Substitutions in an antibody Fv against a zinc D-Ala-D-Ala carboxypeptidase

The Fv covered a patch of zinc D-Ala-D-Ala carboxypeptidase where a strand ran into a loop bearing a lysine, with neighboring strands and a helix around the rim. All structures and binding outcomes here came from computation, and none was checked by experiment.

Target sequence: MNTAHFKEKEFACKCCGETKPNSELMAVLQLVRLHFNKPVVITSSYRCQKHNKAVGGASKSKHLEGIAADIQVKDIEPMEVYHLLDSIFPNHYGIGSYKTFTHIDVRPTKARW

Starting Fv: VH: QVQLQQSGAELMKPGASVKISCKATGYTFTDFLMEWVKQRPGHGLEWIGEINLNNGKINYNEKFKGKATFTADTSSNTAYMQLSSLTSEDSAVYYCARFPLFSPDEVYYWGQGTSVTVSS VL: DIKMTQSPSSMYASLGERVTITCKASQDVGHNLSWFQQKPGKSPKTLIYRASNLADGVPSRFSGSGSGQDYSLTISSLEYEDMGIYYCLQTFSKTETFGSGTKLEIK

Numbering is sequential along each chain. HC and LC mark the antibody's heavy and light chains, and residues without either label belong to the target.

At the outset, K99 formed salt bridges with HC E35, HC E50 and LC E96. CDR-H3 lay across Y98 through F101 and reached T43 and Q72, while HC K57 paired with E77. LC R50 met S97 and Y98, LC H31 rested on W113, and LC F92 lay against M79. Each variant was built on the parent sequence, the best design up to that point.

In silico, LC H31->F left affinity about where it was. The new CDR-L1 phenylalanine lay against W113 as the histidine had, suggesting that either flat ring could serve there. The parent sequence was kept.

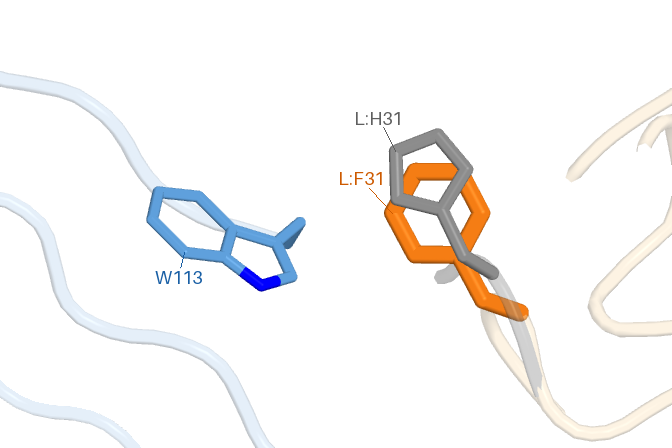
LC H31->F beside W113, with the old side chain in gray, the new one in orange and target residues in blue. Each close-up shows one of several predicted models, with close polar atoms joined by dashes; the text follows the consensus of the predictions, so the two can differ.

Predicted binding by the HC Y108->W variant resembled that of the parent sequence, which stayed in place. The CDR-H3 tyrosine had only grazed K99, and tryptophan found no lasting contact. HC F102 left Q72 and HC E106 left Y98, at no evident cost.

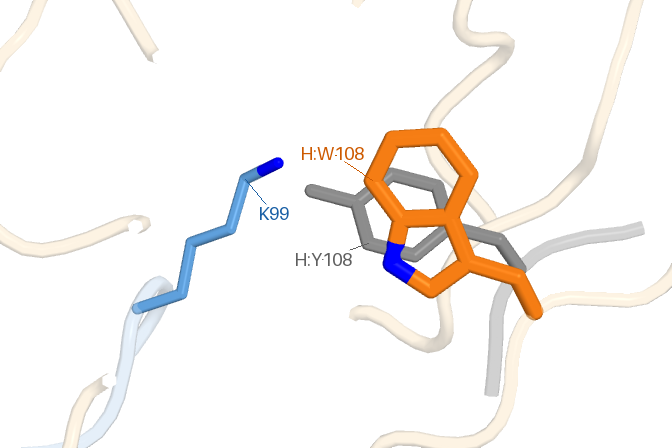
HC Y108->W near K99.

The combination HC F32->Y + HC I58->P + HC Y108->D + LC F92->Y appeared unfavorable to modelled binding and was dropped. None of the new HC residues held the target, and LC Y92 still met M79. However, HC K57 lost its salt bridge to E77, and HC P104 and HC E106 came off Y98. Proline may have distorted CDR-H2 beside HC K57, though no substitution was isolated.

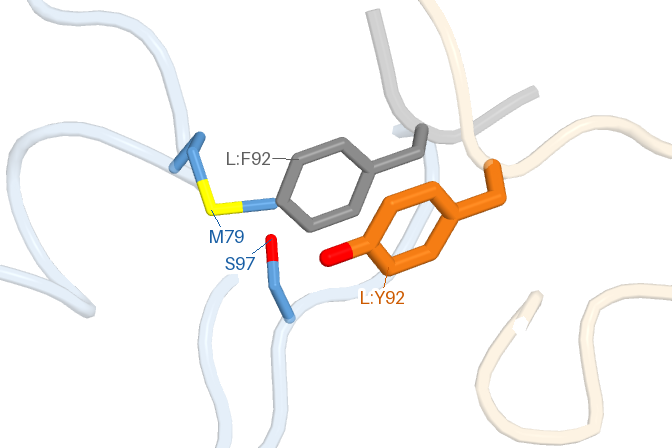
LC F92->Y with M79 and S97.

With LC E96->D, predicted binding went up. The CDR-L3 aspartate kept the salt bridge to K99 with a side chain one carbon shorter. LC N32 gained a hydrogen bond to S97, LC T91 settled against K99 and LC F92 reached S97, although HC F102 left Q72. The shorter acid probably let the light chain sit closer. This became the parent sequence.

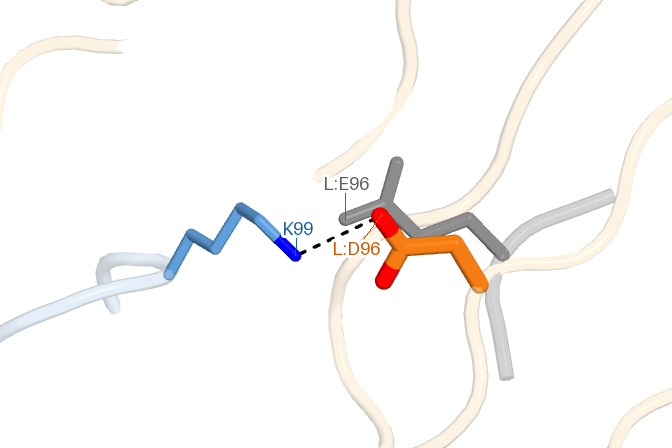
LC E96->D beside K99.

HC E50->W was computed to lower affinity and was set aside. The CDR-H2 glutamate had formed a salt bridge with K99, which tryptophan only brushed. HC Y108 gained a hydrogen bond to the lysine, but in this background that apparently did not repay the lost charge pair.

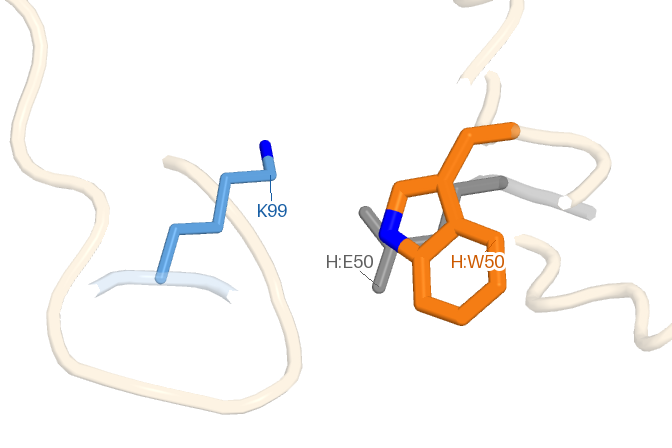
HC E50->W beside K99.

Binding by the HC P104->Y + HC E106->N + LC T91->L + LC F92->W variant trailed the parent sequence in the model. HC Y104 reached well beyond the proline's contact with Y98, hydrogen bonding to R47, H63 and D70, and LC W92 traded H83 for Y82. But HC N106 lost the glutamate's hydrogen bond to the K99 backbone and most of its hold on Y98, and LC H31 left W113. The wider footprint seemingly failed to offset the losses, and none of these changes was kept.

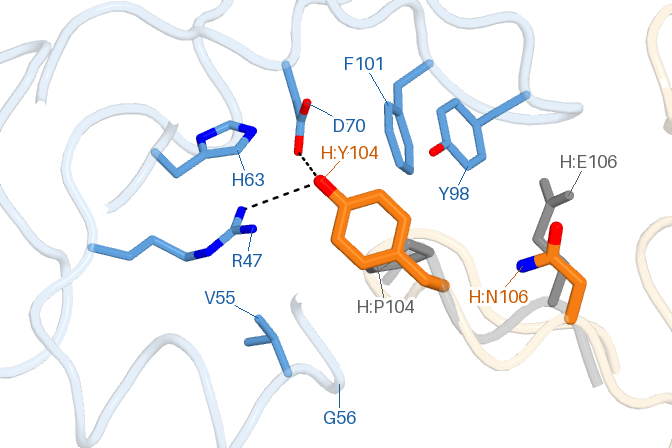
HC P104->Y + HC E106->N with R47, V55, G56, H63, D70, Y98 and F101.

LC T91->D looked strongly unfavorable to predicted binding and was rejected. The CDR-L3 threonine had rested against K99, whereas the variant could not be placed reliably on the target. Another acid near a lysine might seem attractive, but this spot may have required threonine's particular shape and partly nonpolar surface.

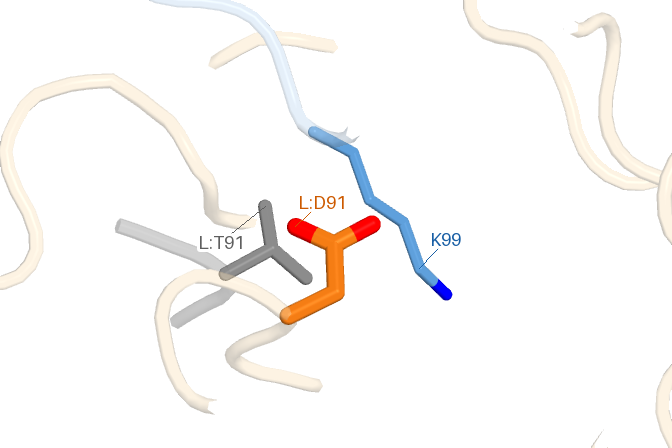
LC T91->D near K99.

For HC L33->M + HC F99->I + HC P100->I + LC R50->K, computed binding fell sharply, so the parent sequence stood. LC K50 preserved the arginine's contacts with S97 and Y98. HC M33 lost K99 and only skimmed T100, while HC I99 lost T100. The backbone hydrogen bond to T100 shifted from HC L101 to HC F102. A poorer hydrophobic fit around K99 and T100 was a plausible cause.

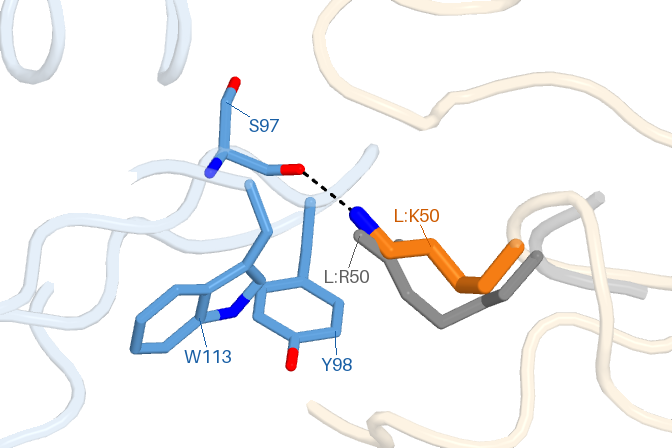
LC R50->K with S97, Y98 and W113.

In silico, HC D105->T raised affinity and was carried forward. This CDR-H3 position stayed peripheral, with aspartate grazing V55 and threonine grazing both V55 and G56. HC L101 gained a backbone hydrogen bond to Q72, while HC S103 lost its bond to the V55 backbone. A neutral residue may have suited this uncharged spot better, but the contacts gave no firm explanation.

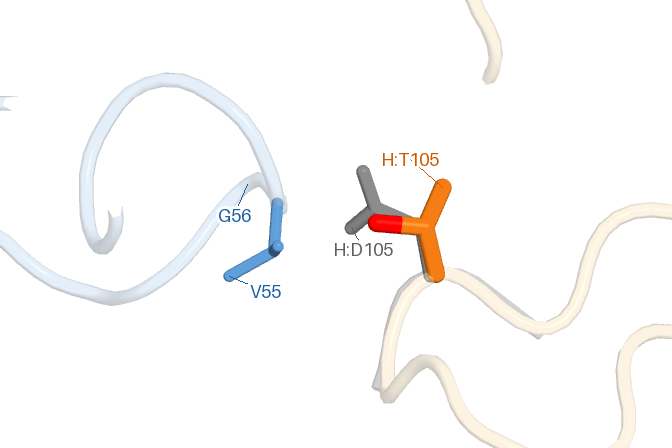
HC D105->T near V55 and G56.

The HC N59->D + HC Y108->L + LC R50->Q + LC T91->Y variant was predicted to bind less well than the parent sequence and was discarded. LC Q50 kept the hydrogen bond to the S97 backbone but lost Y98, and LC Y91 still touched K99. The HC substitutions removed faint contacts with E77 and K99, and HC F99 came off T100. New bonds to the V55 and G56 backbones apparently did not compensate.

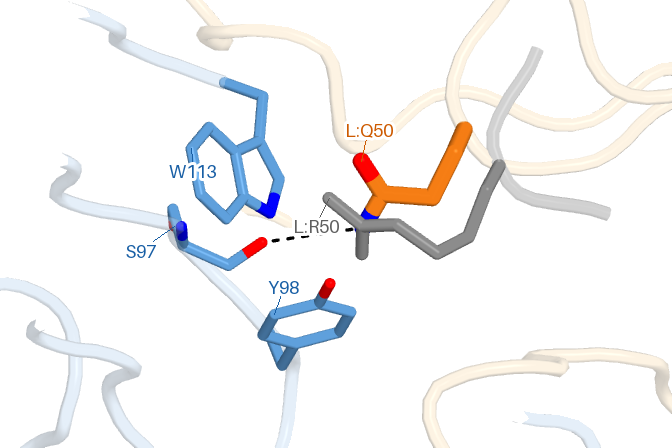
LC R50->Q with S97, Y98 and W113.

HC L101->F appeared very damaging to modelled binding and was not retained. Leucine had lain against T100 and made backbone hydrogen bonds to it and Q72. Phenylalanine kept the T100 interactions but met Q72 without the hydrogen bond, and HC L33 lost K99. The rigid ring may have displaced CDR-H3, though these changes seemed small for so large an effect.

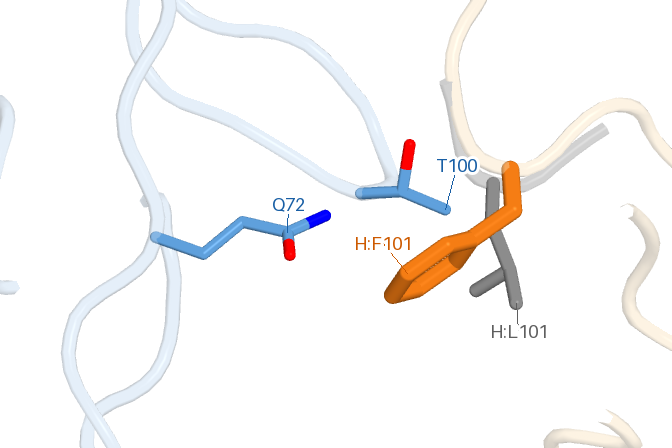
HC L101->F with Q72 and T100.

With LC T91->Q, predicted binding dropped steeply, and the threonine stayed. Glutamine still lay against K99, but LC N32 lost its hydrogen bond to S97, HC L101 its bond to Q72, and HC K57 its salt bridge to E77. Such scattered losses suggested that a misfit here shifted the whole Fv.

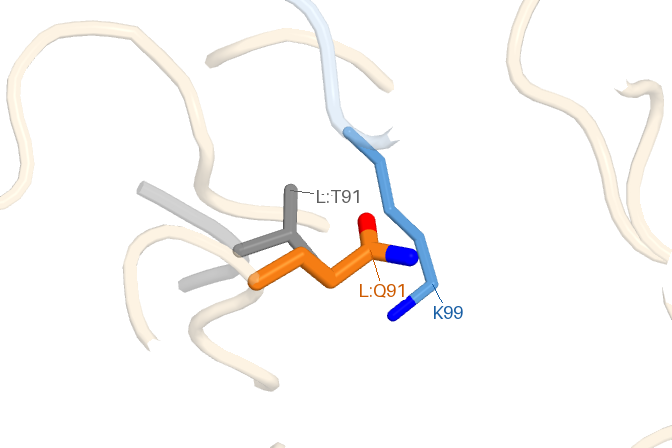
LC T91->Q beside K99.

HC I58->V + HC T105->D + LC T91->S + LC F92->Y was computed to lower affinity greatly and was rejected. HC V58 stayed off the target, HC D105 undid an earlier gain, and LC Y92 held M79 but lost S97. LC S91 still touched K99, yet the same links to S97, Q72 and E77 disappeared as with glutamine. Even losing threonine's methyl group may have mattered, although this variant could not establish that.

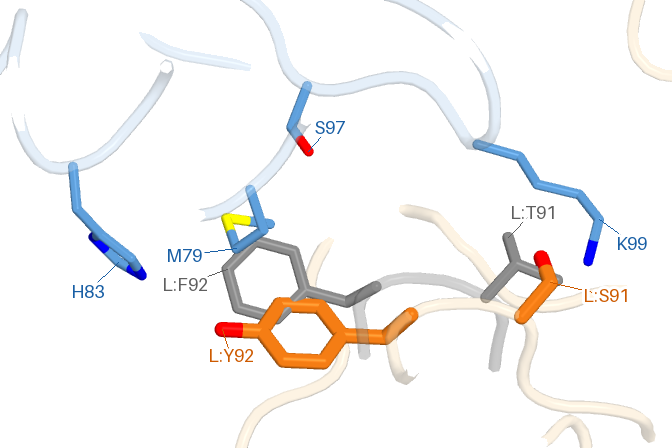
LC F92->Y + LC T91->S with M79, H83, S97 and K99.

Predicted binding by the HC E35->D + HC P100->A + HC E106->A + LC R50->P variant fell far behind the parent sequence, which was kept. No trustworthy complex emerged. The original residues had supplied a salt bridge to K99, contact with Y98, and hydrogen bonds involving S97, the K99 backbone and T100. Disturbing them together probably left too little to anchor the Fv.

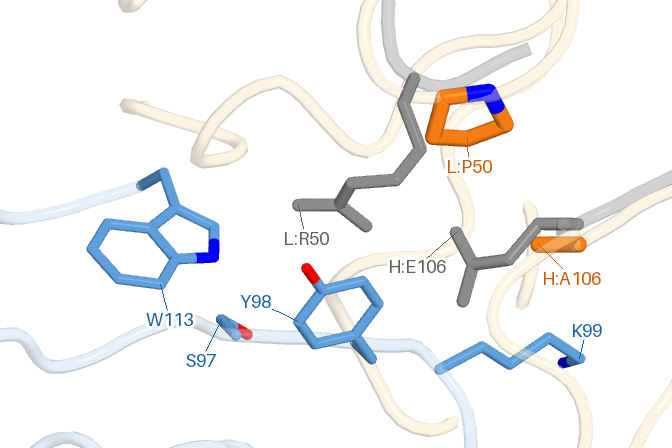
LC R50->P + HC E106->A with S97, Y98, K99 and W113, the variant laid onto the earlier design's pose.

The combination HC E50->W + HC S103->G + LC G30->L + LC H31->F appeared favorable to modelled binding and became the parent sequence. In CDR-L1, leucine reached Y82 and S97 where glycine had made no lasting contact, and LC F31 stayed on W113. HC G103 gave up a faint contact with V55. HC W50 again sacrificed a K99 salt bridge as HC Y108 gained a hydrogen bond. Since that substitution alone had been unfavorable and LC H31->F neutral, the leucine was the likeliest contributor, but it was not tested separately.

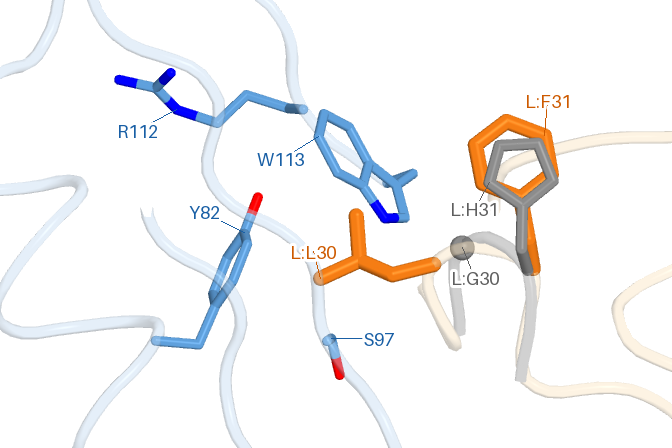
LC H31->F + LC G30->L with Y82, S97, R112 and W113.

With LC L30->F, predicted binding went down, so leucine remained. Phenylalanine kept Y82 but lost S97, suggesting that a branched aliphatic side chain fitted between them better than a flat ring.

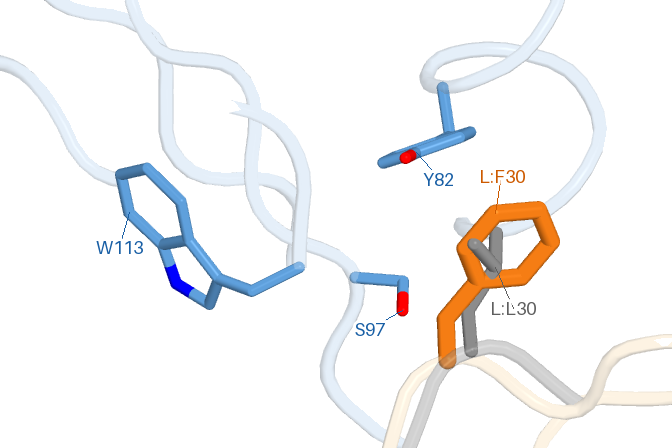
LC L30->F with Y82, S97 and W113.

In silico, LC R50->K made little difference to affinity and was not adopted. Like arginine, the CDR-L2 lysine hydrogen bonded to the S97 backbone and lay along Y98, although LC N32 lost its own bond to that backbone. Either long, basic side chain seemed adequate, which also pointed to the HC changes as the trouble in the earlier combination containing this substitution.

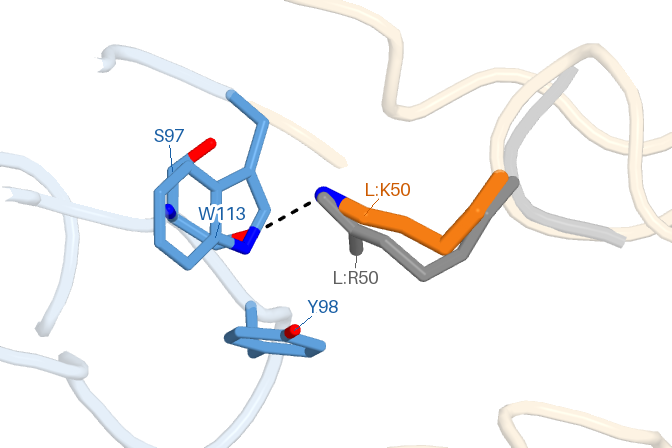
LC R50->K with S97, Y98 and W113.

Binding by the LC T91->W variant was predicted to lag far behind the parent sequence, and it was discarded. Tryptophan added Y98 to the K99 contact, but HC F99 lost T100, LC N32 lost the S97 backbone and LC K94 left E77. Once more, a different shape here seemed to unsettle the surrounding interface.

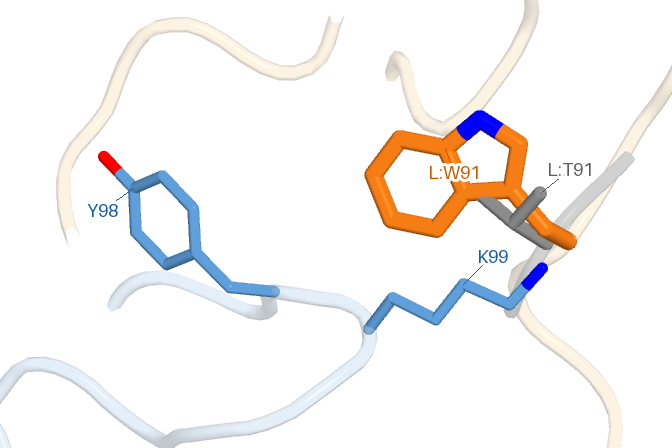
LC T91->W with Y98 and K99.

The best design overall carried HC E50->W + HC S103->G + HC D105->T + LC G30->L + LC H31->F + LC E96->D. It was predicted to bind far better than the starting Fv, with a confidently modelled interface.

Final Fv: VH: QVQLQQSGAELMKPGASVKISCKATGYTFTDFLMEWVKQRPGHGLEWIGWINLNNGKINYNEKFKGKATFTADTSSNTAYMQLSSLTSEDSAVYYCARFPLFGPTEVYYWGQGTSVTVSS VL: DIKMTQSPSSMYASLGERVTITCKASQDVLFNLSWFQQKPGKSPKTLIYRASNLADGVPSRFSGSGSGQDYSLTISSLEYEDMGIYYCLQTFSKTDTFGSGTKLEIK

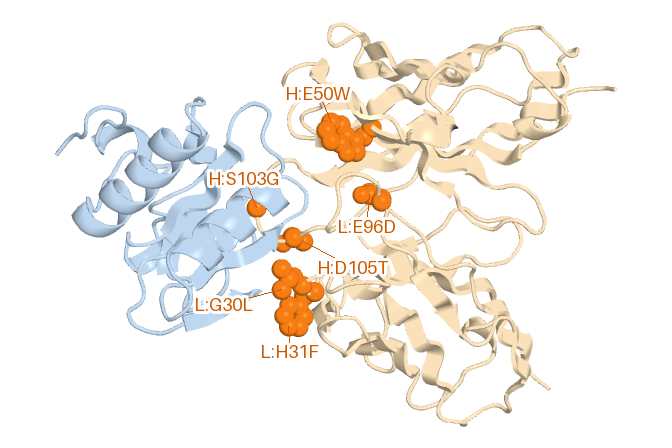
The final complex, with the target in pale blue, the binder in pale orange and side chains differing from the start as orange spheres.

Taken together, the predictions favored a close fit around S97 through T100. K99 was held by acids at HC 35 and LC 96, with aspartate preferred at the latter, and by HC Y108, HC F99 and LC T91. HC E106 bound its backbone and lay against Y98. The S97 and Y98 stretch suited LC N32 and a long, basic residue at LC 50, while T100 suited the hydrophobic HC L33, HC F99 and HC L101. At the rim, the favored design placed leucine at LC 30 against Y82, a ring at LC 31 against W113, phenylalanines at LC 92 and HC 102 against M79 and T43, lysines near E77, and a neutral threonine at HC 105.

The predictions argued most consistently against replacing LC T91, since every variant that did so fared worse. They also disfavored phenylalanine at HC 101 or LC 30, tryptophan at HC 50 as a lone change, and extra contacts gained at the expense of the central ones.